# Designing a minibinder for a nucleotidyltransferase domain: a residue-by-residue workshop

The most distinctive residue of this site is an aspartate on a strand, with two more aspartates close by. Together they make a strongly acidic patch. The target is the polymerase beta nucleotidyltransferase domain-containing protein from Chloroflexota, and the binder is a 66-residue minibinder. Every structure and every outcome below is computed by a prediction model; nothing has been measured in an assay.

Target sequence: MAEDLVTRLRQALPALLAPLPVDLAYLYGSVVTGYATPFSDVDIGVVLTTLPAPRERLGLLLDLEAWLAENCQIPNADVRILNDAPLIFRGKVVTEGVLLYARDEEVRVAFEVETRMRYFDYRPIHDQLQAAFFADLRERGV

Starting design: QDFFFFKKFFKIADDKGNSYFDKVFEILEILVEKADHFEDQKDYKAIKRIIKKILKALIAEAKKKQ

The two are predicted to dock like this:
């Protein structure tokens, strides 16, 4: 269940992440919402200290997934770097996810406060634009 | 298994030369950048599967030692 998974990850991740340029890690997705199956991914979002070049991002996320498979019995981890992910996605992770690791409490608070402020300012606008788009499609499809 | 396999692989491939691998890495970097900006997690994961497929082929090619 999600609580057992959170406990295992919170126990394993500090030793792994402390020497890496990772500031924060969150568990999110179907595992947190309660709709996970045995074949669902374990979705983990990470916030890096600074956003490196794409090649380094790719290497890091794949090495983390491999480590989790080898050492935490999580063969289906899906690690995503959150630094430049869309605001709506980051906002959902911060508001709906579970914190697994924070290098520094002040970094965590700053990230979550800024993300929540921007997310709640933008989400109503995003929803309105999406609704207008579908309304336009419906009118044109007539 | 070596935890830093992918980090080391990218460094070794970069050091060995800049012909075919450079072109493939350029494509991979474009795909990573695009994937990171997808709002929909399903779209993100679809691109990530493509990235992994390309990388698997690149690793196999690298194992054909010169």
């Amino acid at each position: 269940m999600a609580e057992d998974l959170v406990t295992r990850l919170r126990q394993a991740l500090p030793a792994l992440l402390a020497p890496l340029p990772v500031d924060l890690a969150y568990l999110y997705g179907s595992v947190v919402t309660g709709y996970a199956t045995p074949f669902s991914d374990v979705d983990i979002g990470v916030v890096l200290t600074t956003l490196p070049a794409p090649r380094e991002r790719l290497g890091l996320l794949l090495d983390l997934e491999a480590w989790l498979a080898e050492n935490c019995q999580i063969p289906n981890a899906d690690v995503r770097i959150l630094n430049d992910a869309p605001l709506i996605f980051r906002g959902k992770v911060v508001t709906e996810g579970v914190l697994l690791y924070a290098r520094d409490e002040e970094v965590r608070v700053a990230f979550e406060v800024e993300t929540r402020m921007r997310y709640f300012d933008y989400r109503p606008i995003h929803d309105q634009l999406q609704a207008a788009f579908f309304a336009d499609l419906r009118e044109r499809g007539v | 298994q070596d935890f830093f396999f992918f980090k080391k692989f990218f460094k070794i491939a970069d050091d060995k030369g800049n012909s075919y691998f450079d072109k493939v890495f350029e494509i991979l970097e474009i795909l990573v950048e695009k994937a990171d900006h997808f709002e929909d997690q399903k779209d993100y994961k679809a691109i990530k599967r493509i990235i992994k497929k390309i990388l698997k082929a690149l690793i196999a090619e690298a194992k054909k030692k010169q």

The aspartate is target Asp78, and its neighbours are Asp41 and Asp43. In the starting design, binder Lys45 forms salt bridges with Asp41 and Asp43 and packs against Asp78, while binder Lys48 pairs with Asp78 and Glu65. Beside this patch runs a target helix carrying Arg55, Arg57, Leu58, Leu62 and Asp63. Binder helix 2 faces its start with acidic side chains, and the phenylalanine-rich binder N-terminus lies further along.

Each design below carries two replacements and is compared with the current lead, which at first is the starting design. Because the replacements come in pairs, the effect of either one alone usually stays open.

## 1. Histidine 37 to serine, tyrosine 44 to leucine

What happens when a residue at the end of helix 2 and another on helix 3 both become smaller?

Result: The modelled interface deteriorates greatly, and the lead stays as it was. In the lead, His37 packs against target Asp84, while Tyr44 packs on Arg80 and its side chain hydrogen-bonds to the backbone of Val79. The model cannot place the new design with confidence, so its contacts cannot be read. Leucine has no polar group to replace the tyrosine hydroxyl, which may contribute.

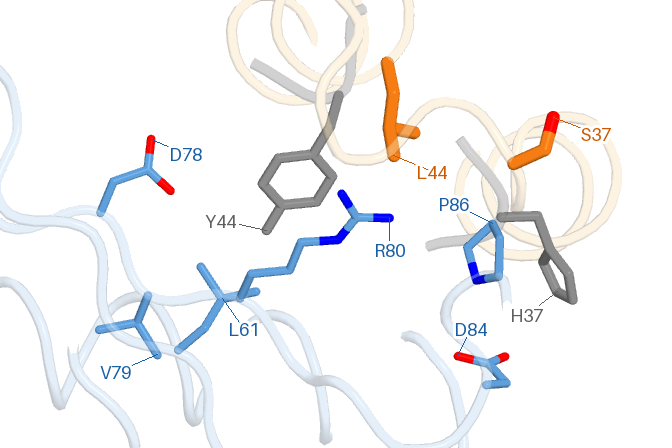
Tyrosine 44 to leucine and histidine 37 to serine, with the variant laid onto the earlier design's pose near target Leu61, Asp78, Val79, Arg80, Asp84 and Pro86; old side chains are gray, new ones orange and target residues blue. Dashes in these pictures mark polar contacts in a single prediction; some don't hold up in repeat predictions, and the text doesn't count them.

## 2. Glutamate 39 to aspartate, glutamine 41 to histidine

Can a shorter acid in the loop before helix 3, and a ring at the start of that helix, serve as well?

Result: This design is a far poorer predicted binder, and the lead is kept. Glu39 packs on target Pro86 and Ile88 and hydrogen-bonds to His126; Asp39 keeps only Pro86. Gln41 hydrogen-bonds to Tyr28 and Arg80, and His41 loses both bonds, though it still packs on Tyr28 and Phe89 and adds Asp43. The lost polar contacts probably matter, at one position or both.

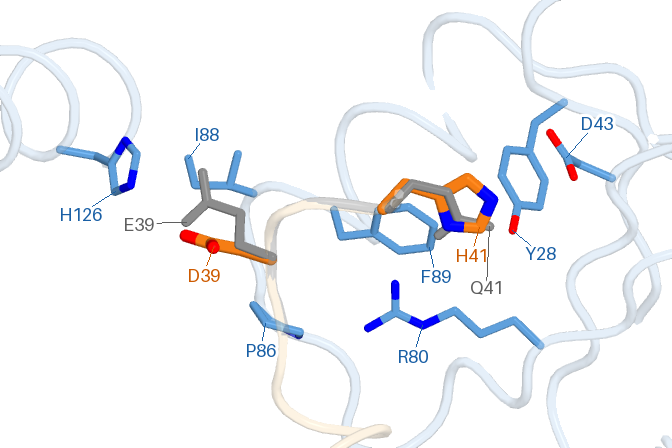
Glutamine 41 to histidine and glutamate 39 to aspartate, with target Tyr28, Asp43, Arg80, Pro86, Ile88, Phe89 and His126.

## 3. Phenylalanine 4 to tyrosine, glutamate 39 to arginine

Does a hydroxyl on an N-terminal ring, joined by a reversed charge in the loop, suit the site?

Result: Binding is predicted to weaken greatly, so the lead does not change. Phe4 packs on target Leu20, whereas Tyr4 makes only a faint contact with Asp63. Arg39 holds no steady contact with the target. Nearby, Phe3 loses Leu16 and Trp67, and Phe6 loses its packing on Asp63. The added hydroxyl may fit poorly beside greasy Leu20, but the pair cannot be separated.

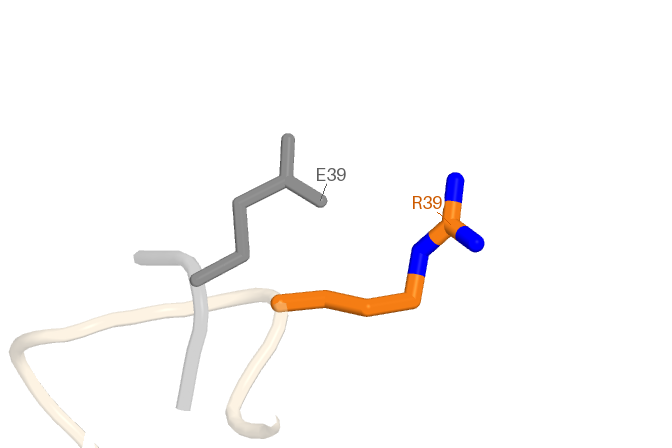
Glutamate 39 to arginine, with the old binder laid onto the new pose; no target residue is close enough to be drawn.

## 4. Phenylalanine 3 to valine, tyrosine 44 to lysine

What if one N-terminal ring shrinks and the helix 3 tyrosine becomes a charged chain?

Result: Affinity is expected to fall sharply, and the lead stands. In the lead, Phe3 packs on target Leu16, Asp63 and Trp67, and Tyr44 contacts Val79 and Arg80. The replacements have no confidently modelled position. Valine offers less surface than phenylalanine, and lysine brings positive charge towards Arg80; either could hurt.

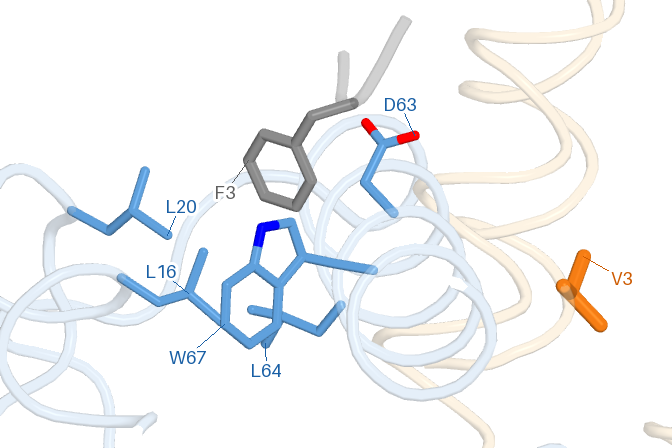
Phenylalanine 3 to valine, with the variant laid onto the earlier design's pose near target Leu16, Leu20, Asp63, Leu64 and Trp67.

## 5. Phenylalanine 10 to aspartate, glutamate 29 to proline

Can an acid on helix 1 pair with the target while helix 2 takes a proline?

Result: The design is predicted to bind much more weakly, and the lead remains. Phe10 packs on target Arg55, Leu58 and Gly59; Asp10 forms a salt bridge with Arg55 but gives up the rest. Glu29 contacts Pro54 and pairs with Arg55, while Pro29 touches only Pro54. Phe6 also loses Leu62 and Asp63. Proline tends to disturb helices, a likely part of the cost.

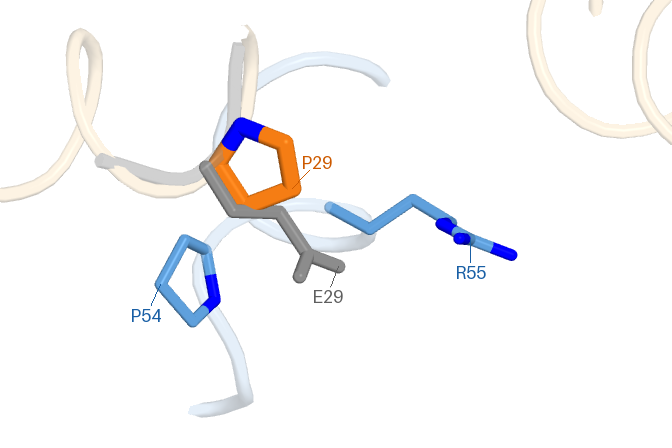
Glutamate 29 to proline, with target Pro54 and Arg55.

## 6. Phenylalanine 25 to leucine, glutamate 29 to aspartate

How do a smaller greasy side chain and a shorter acid do on helix 2?

Result: This pair is predicted to strengthen binding, and the design becomes the current lead. Leu25 packs on target Arg55 just as Phe25 did. Asp29 keeps the packing on Pro54 and Arg55 and the salt bridge with Arg55. The contacts are essentially unchanged, so they do not explain the gain.

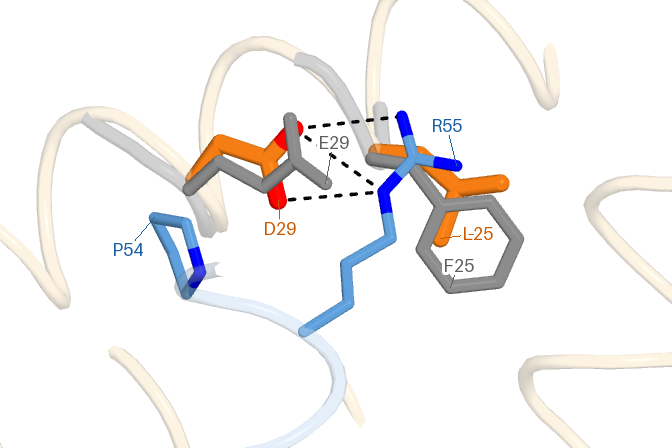
Glutamate 29 to aspartate and phenylalanine 25 to leucine, with target Pro54 and Arg55.

## 7. Glutamine 1 to serine, glutamate 39 to proline

Do the first residue and the loop before helix 3 tolerate small or rigid replacements?

Result: Predicted binding is about the same, so the lead is retained. Residue 1 only grazes target Glu70 before and after. Pro39 still packs on Pro86 but no longer on Ile88, and His37 gains packing on Asp84. These are small shifts, in keeping with a level outcome.

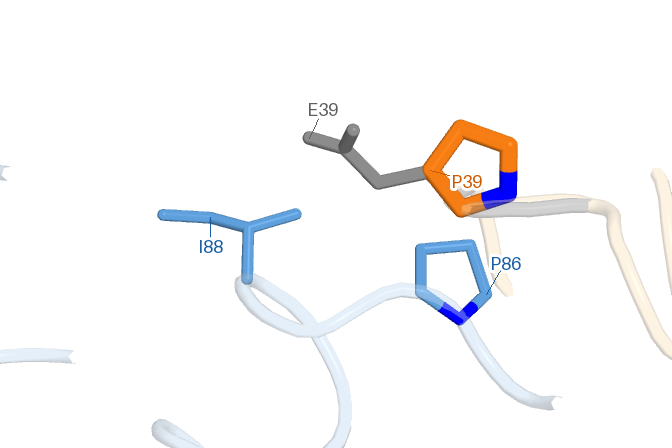
Glutamate 39 to proline, with target Pro86 and Ile88.

## 8. Phenylalanine 10 to aspartate, glutamate 33 to histidine

What follows when helix 1 gains an acid and helix 2 gives one up?

Result: The interface is modelled as very much poorer, and the lead holds. Phe10 packs on target Leu58 and Gly59; Asp10 barely reaches Arg55. Glu33 has a salt bridge with Arg57, despite sitting near like-charged Asp84, and His33 makes only slight contact with Pro54 and Arg57. Phe3 loses Leu16 and Trp67, and Phe4 loses Leu20. Losing a firm negative partner for Arg57 is one plausible cause.

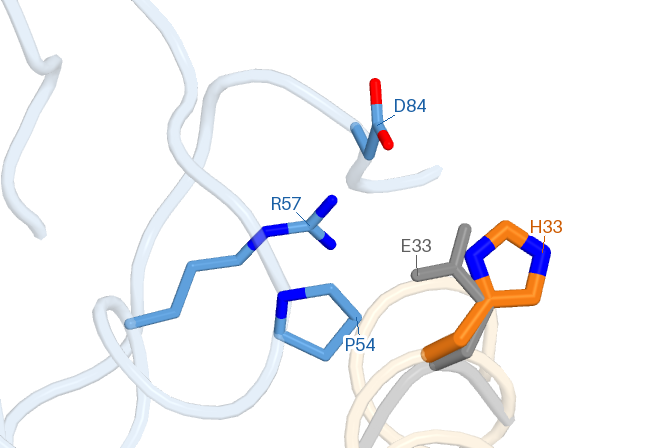
Glutamate 33 to histidine, with target Pro54, Arg57 and Asp84.

## 9. Lysine 7 to glutamine, aspartate 14 to glutamate

Can helix 1 swap a charge for a neutral polar group, and a short acid for a longer one?

Result: Affinity is expected to improve, and this design takes over as the current lead. Lys7 touches target Asp63 only through a backbone hydrogen bond. Gln7 keeps that bond, adds one from its side chain to Asp63, and packs on Gly59 and Leu60. Glu14 preserves the salt bridge with Arg55. The extra bond to Asp63 may help, though the two replacements are not separated.

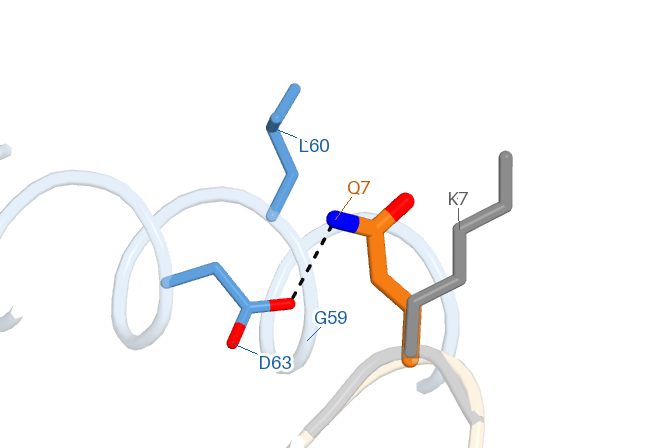
Lysine 7 to glutamine, with target Gly59, Leu60 and Asp63.

## 10. Phenylalanine 3 to glutamine, aspartate 36 to isoleucine

What if a greasy residue turns polar while an acid turns greasy?

Result: This is a poorer predicted binder, and the lead stays in place. Phe3 packs on target Leu16, Leu20, Asp63, Leu64 and Trp67; Gln3 only brushes Trp67. Ile36 keeps the backbone hydrogen bond to Arg80 and packs on Asp84, but the salt bridge with Arg57 is gone. Each swap seems to mismatch its surroundings: polar against greasy, greasy against charged.

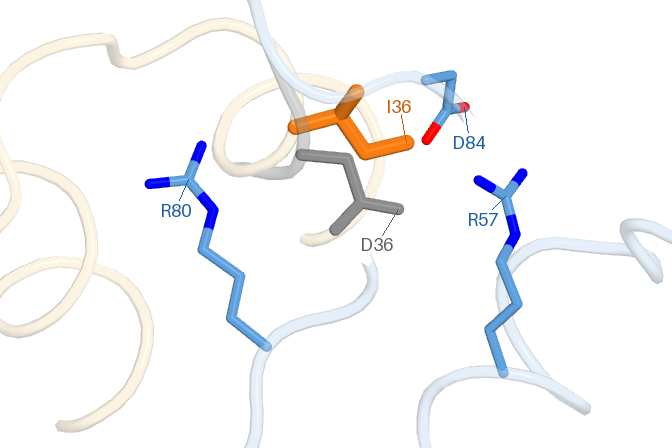
Aspartate 36 to isoleucine, with target Arg57, Arg80 and Asp84.

## 11. Phenylalanine 3 to methionine, aspartate 29 to serine

Can a flexible greasy chain replace the ring at position 3 while helix 2 loses a charge?

Result: Binding is predicted to diminish, and the lead is unchanged. Met3 keeps target Leu16, Leu20 and Trp67 but loses Asp63 and Leu64. Ser29 still packs on Pro54, without the packing or salt bridge to Arg55. Serine has no charge to offer arginine, which probably contributes.

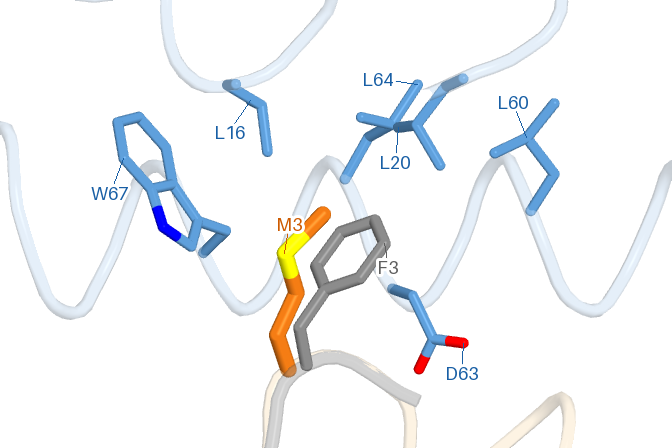
Phenylalanine 3 to methionine, with target Leu16, Leu20, Leu60, Asp63, Leu64 and Trp67.

## 12. Aspartate 29 to serine, lysine 45 to threonine

What happens when helix 2 loses an acid and helix 3 loses a base?

Result: The predicted loss of binding is large, and the lead is kept. Ser29 packs on target Pro54 and Arg55 without a salt bridge, though binder Asp22 and Glu26 now pair with Arg55. Thr45 hydrogen-bonds to Asp78, but the salt bridges with Asp41 and Asp43 vanish. Removing positive charge from an acidic patch is a likely reason.

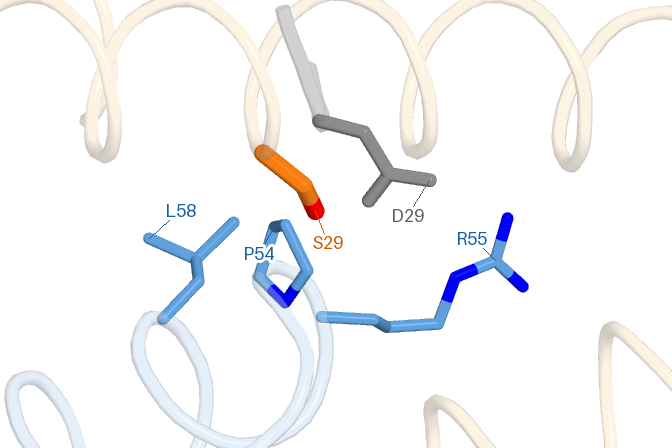
Aspartate 29 to serine, with target Pro54, Arg55 and Leu58.

## 13. Glutamine 7 to threonine, phenylalanine 10 to isoleucine

Can two helix 1 side chains become smaller and branched?

Result: The modelled interface improves, and this design becomes the current lead. Thr7 keeps both hydrogen bonds to target Asp63, one from the backbone and one from the side chain, but drops the packing on Gly59 and Leu60. Ile10 packs on Arg55 instead of Leu58 and Gly59. The contacts thin out, if anything, so they leave the gain unexplained.

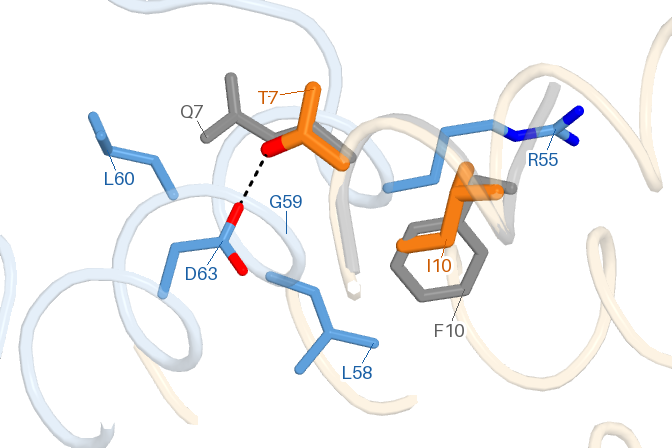
Glutamine 7 to threonine and phenylalanine 10 to isoleucine, with target Arg55, Leu58, Gly59, Leu60 and Asp63.

## 14. Histidine 37 to lysine, glutamate 39 to proline

Does a positive charge at the end of helix 2 help, with proline in the following loop?

Result: No real change in affinity is expected, and the lead stays. His37 packs on target Asp84, and Lys37 forms a salt bridge with it. Pro39 keeps Pro86 and loses Ile88. A gain at one position may offset a loss at the other, but this pair cannot show it.

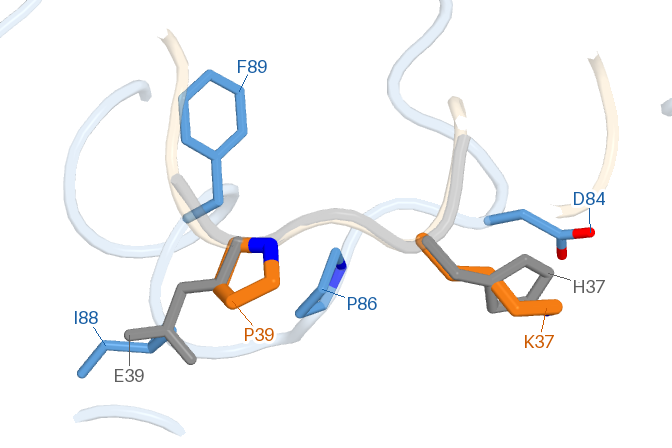
Glutamate 39 to proline and histidine 37 to lysine, with target Asp84, Pro86, Ile88 and Phe89.

## 15. Lysine 45 to methionine, lysine 48 to arginine

Can helix 3 trade one lysine for a greasy chain and another for arginine?

Result: This design is predicted to bind far less well, and the lead survives. Met45 packs on target Asp78 but loses the salt bridges with Asp41 and Asp43. Arg48 keeps its salt bridges with Glu65 and Asp78 and its hydrogen bond to the backbone of Val79. The missing charge at position 45 is the more visible suspect.

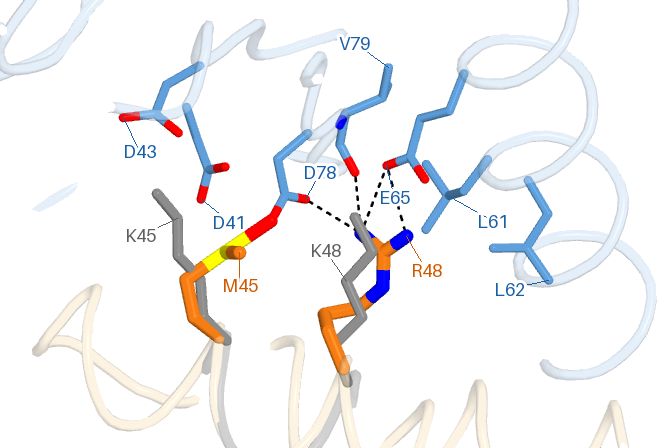
Lysine 48 to arginine and lysine 45 to methionine, with target Asp41, Asp43, Leu61, Leu62, Glu65, Asp78 and Val79.

## 16. Glutamate 26 to aspartate, glutamate 39 to proline

What does a shorter acid on helix 2 do alongside proline 39?

Result: The prediction is level with the lead, which is retained. Glu26 barely meets target Arg55, while Asp26 forms a salt bridge with it. Pro39 again keeps Pro86 and loses Ile88. Arg55 already has acidic partners in Glu14 and Asp29, so another may add little.

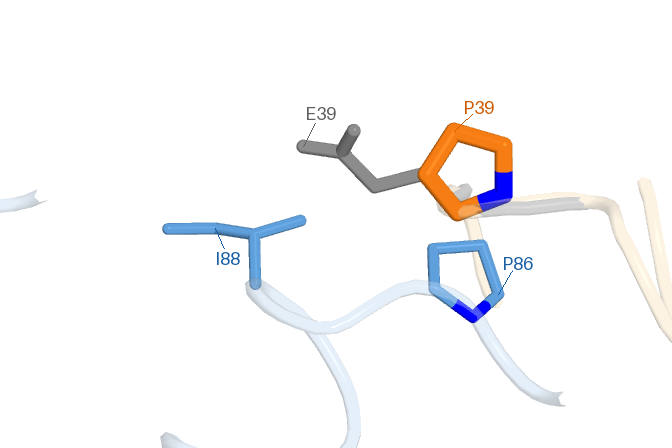
Glutamate 39 to proline, with target Pro86 and Ile88.

## 17. Glutamine 1 to serine, phenylalanine 6 to threonine

Can a small polar residue stand in for a ring at the start of helix 1?

Result: Predicted binding hardly moves, and the lead remains. Ser1 hydrogen-bonds to target Glu70, where Gln1 packs. Thr6 keeps Gly59, Leu62 and the backbone hydrogen bond to Asp63, and a side-chain bond to Asp63 replaces the ring's packing there. Phe3 loses Leu20 and Phe5 loses its backbone bond to Asp63. New polar contacts may balance these losses.

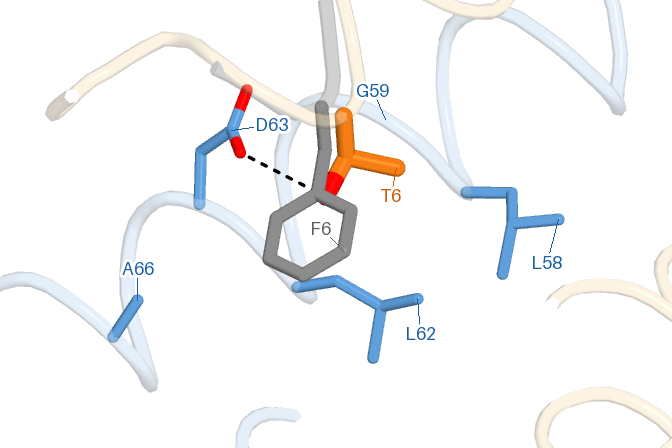
Phenylalanine 6 to threonine, with target Leu58, Gly59, Leu62, Asp63 and Ala66.

## 18. Aspartate 29 to tyrosine, glutamate 33 to isoleucine

Can helix 2 exchange two acids for larger or greasier side chains?

Result: Binding is predicted to weaken, and the lead is not replaced. Tyr29 still packs on target Pro54 and Arg55 but loses the salt bridge and the hydrogen bond to the backbone of Arg55. Ile33 packs on Pro54, ending both the salt bridge with Arg57 and the like-charge closeness to Asp84. Losing two acids beside two arginines is the likely cost.

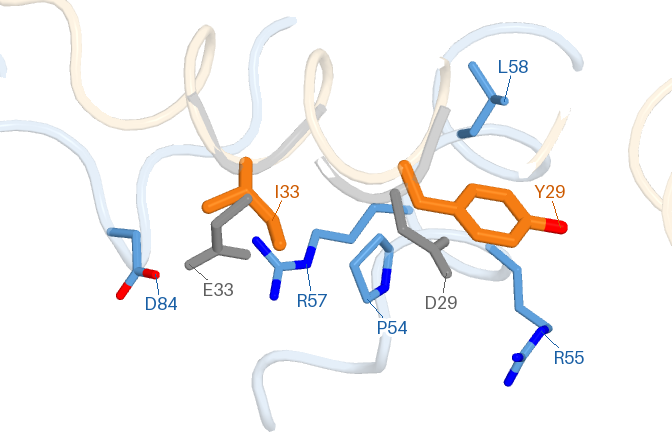
Aspartate 29 to tyrosine and glutamate 33 to isoleucine, with target Pro54, Arg55, Arg57, Leu58 and Asp84.

## The best design

The overall best is the lead set in design 13. It differs from the start by threonine 7, isoleucine 10, glutamate 14, leucine 25 and aspartate 29, and is predicted to bind far better.

Final design: QDFFFFTKFIKIAEDKGNSYFDKVLEILDILVEKADHFEDQKDYKAIKRIIKKILKALIAEAKKKQ

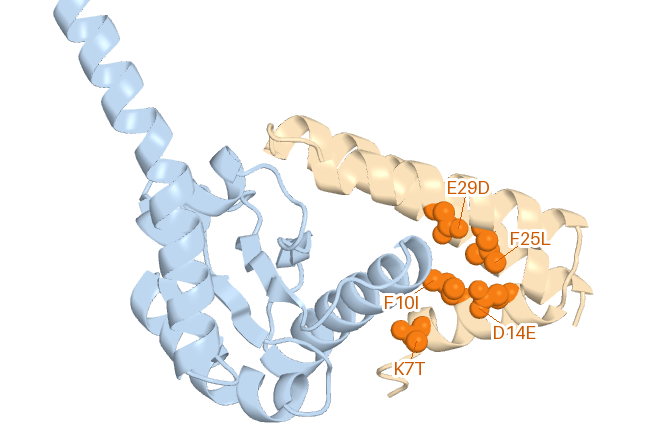
The whole final complex, with the target pale blue, the binder pale orange and the side chains that differ from the start shown as orange spheres.

## What this target wants from a binder

The predictions favor charge matched to each patch. On helix 3, lysine 45 faces target Asp41, Asp43 and Asp78, and both neutral replacements there belong to much weaker designs. Lysine 48 serves Glu65 and Asp78; arginine makes the same contacts, but its own effect is unknown. Tyrosine 44 also looks worth keeping, since both designs that change it lose a confident pose.

Helix 2 calls for acids. Aspartate 29 answers Arg55, and proline, serine and tyrosine there all appear in weaker designs. Glutamate 33 and aspartate 36 answer Arg57, and the designs that neutralise them also fare worse. Glutamate 14 on helix 1 adds to the hold on Arg55.

At the N-terminus, phenylalanine 3 suits the greasy surface of Leu16, Leu20, Leu64 and Trp67; valine, glutamine and methionine all come with losses. Position 7 favors a neutral side chain that can hydrogen-bond to Asp63. Position 10 favors a greasy one, isoleucine in the best design, and aspartate is best avoided. Position 6 accepts threonine without a clear change.

The loop is mixed: proline 39 is tolerated in three pairs, while aspartate and arginine there fall in much weaker ones. Since every design here changes two residues, these preferences are best taken as predicted tendencies, and single replacements would be the way to test them.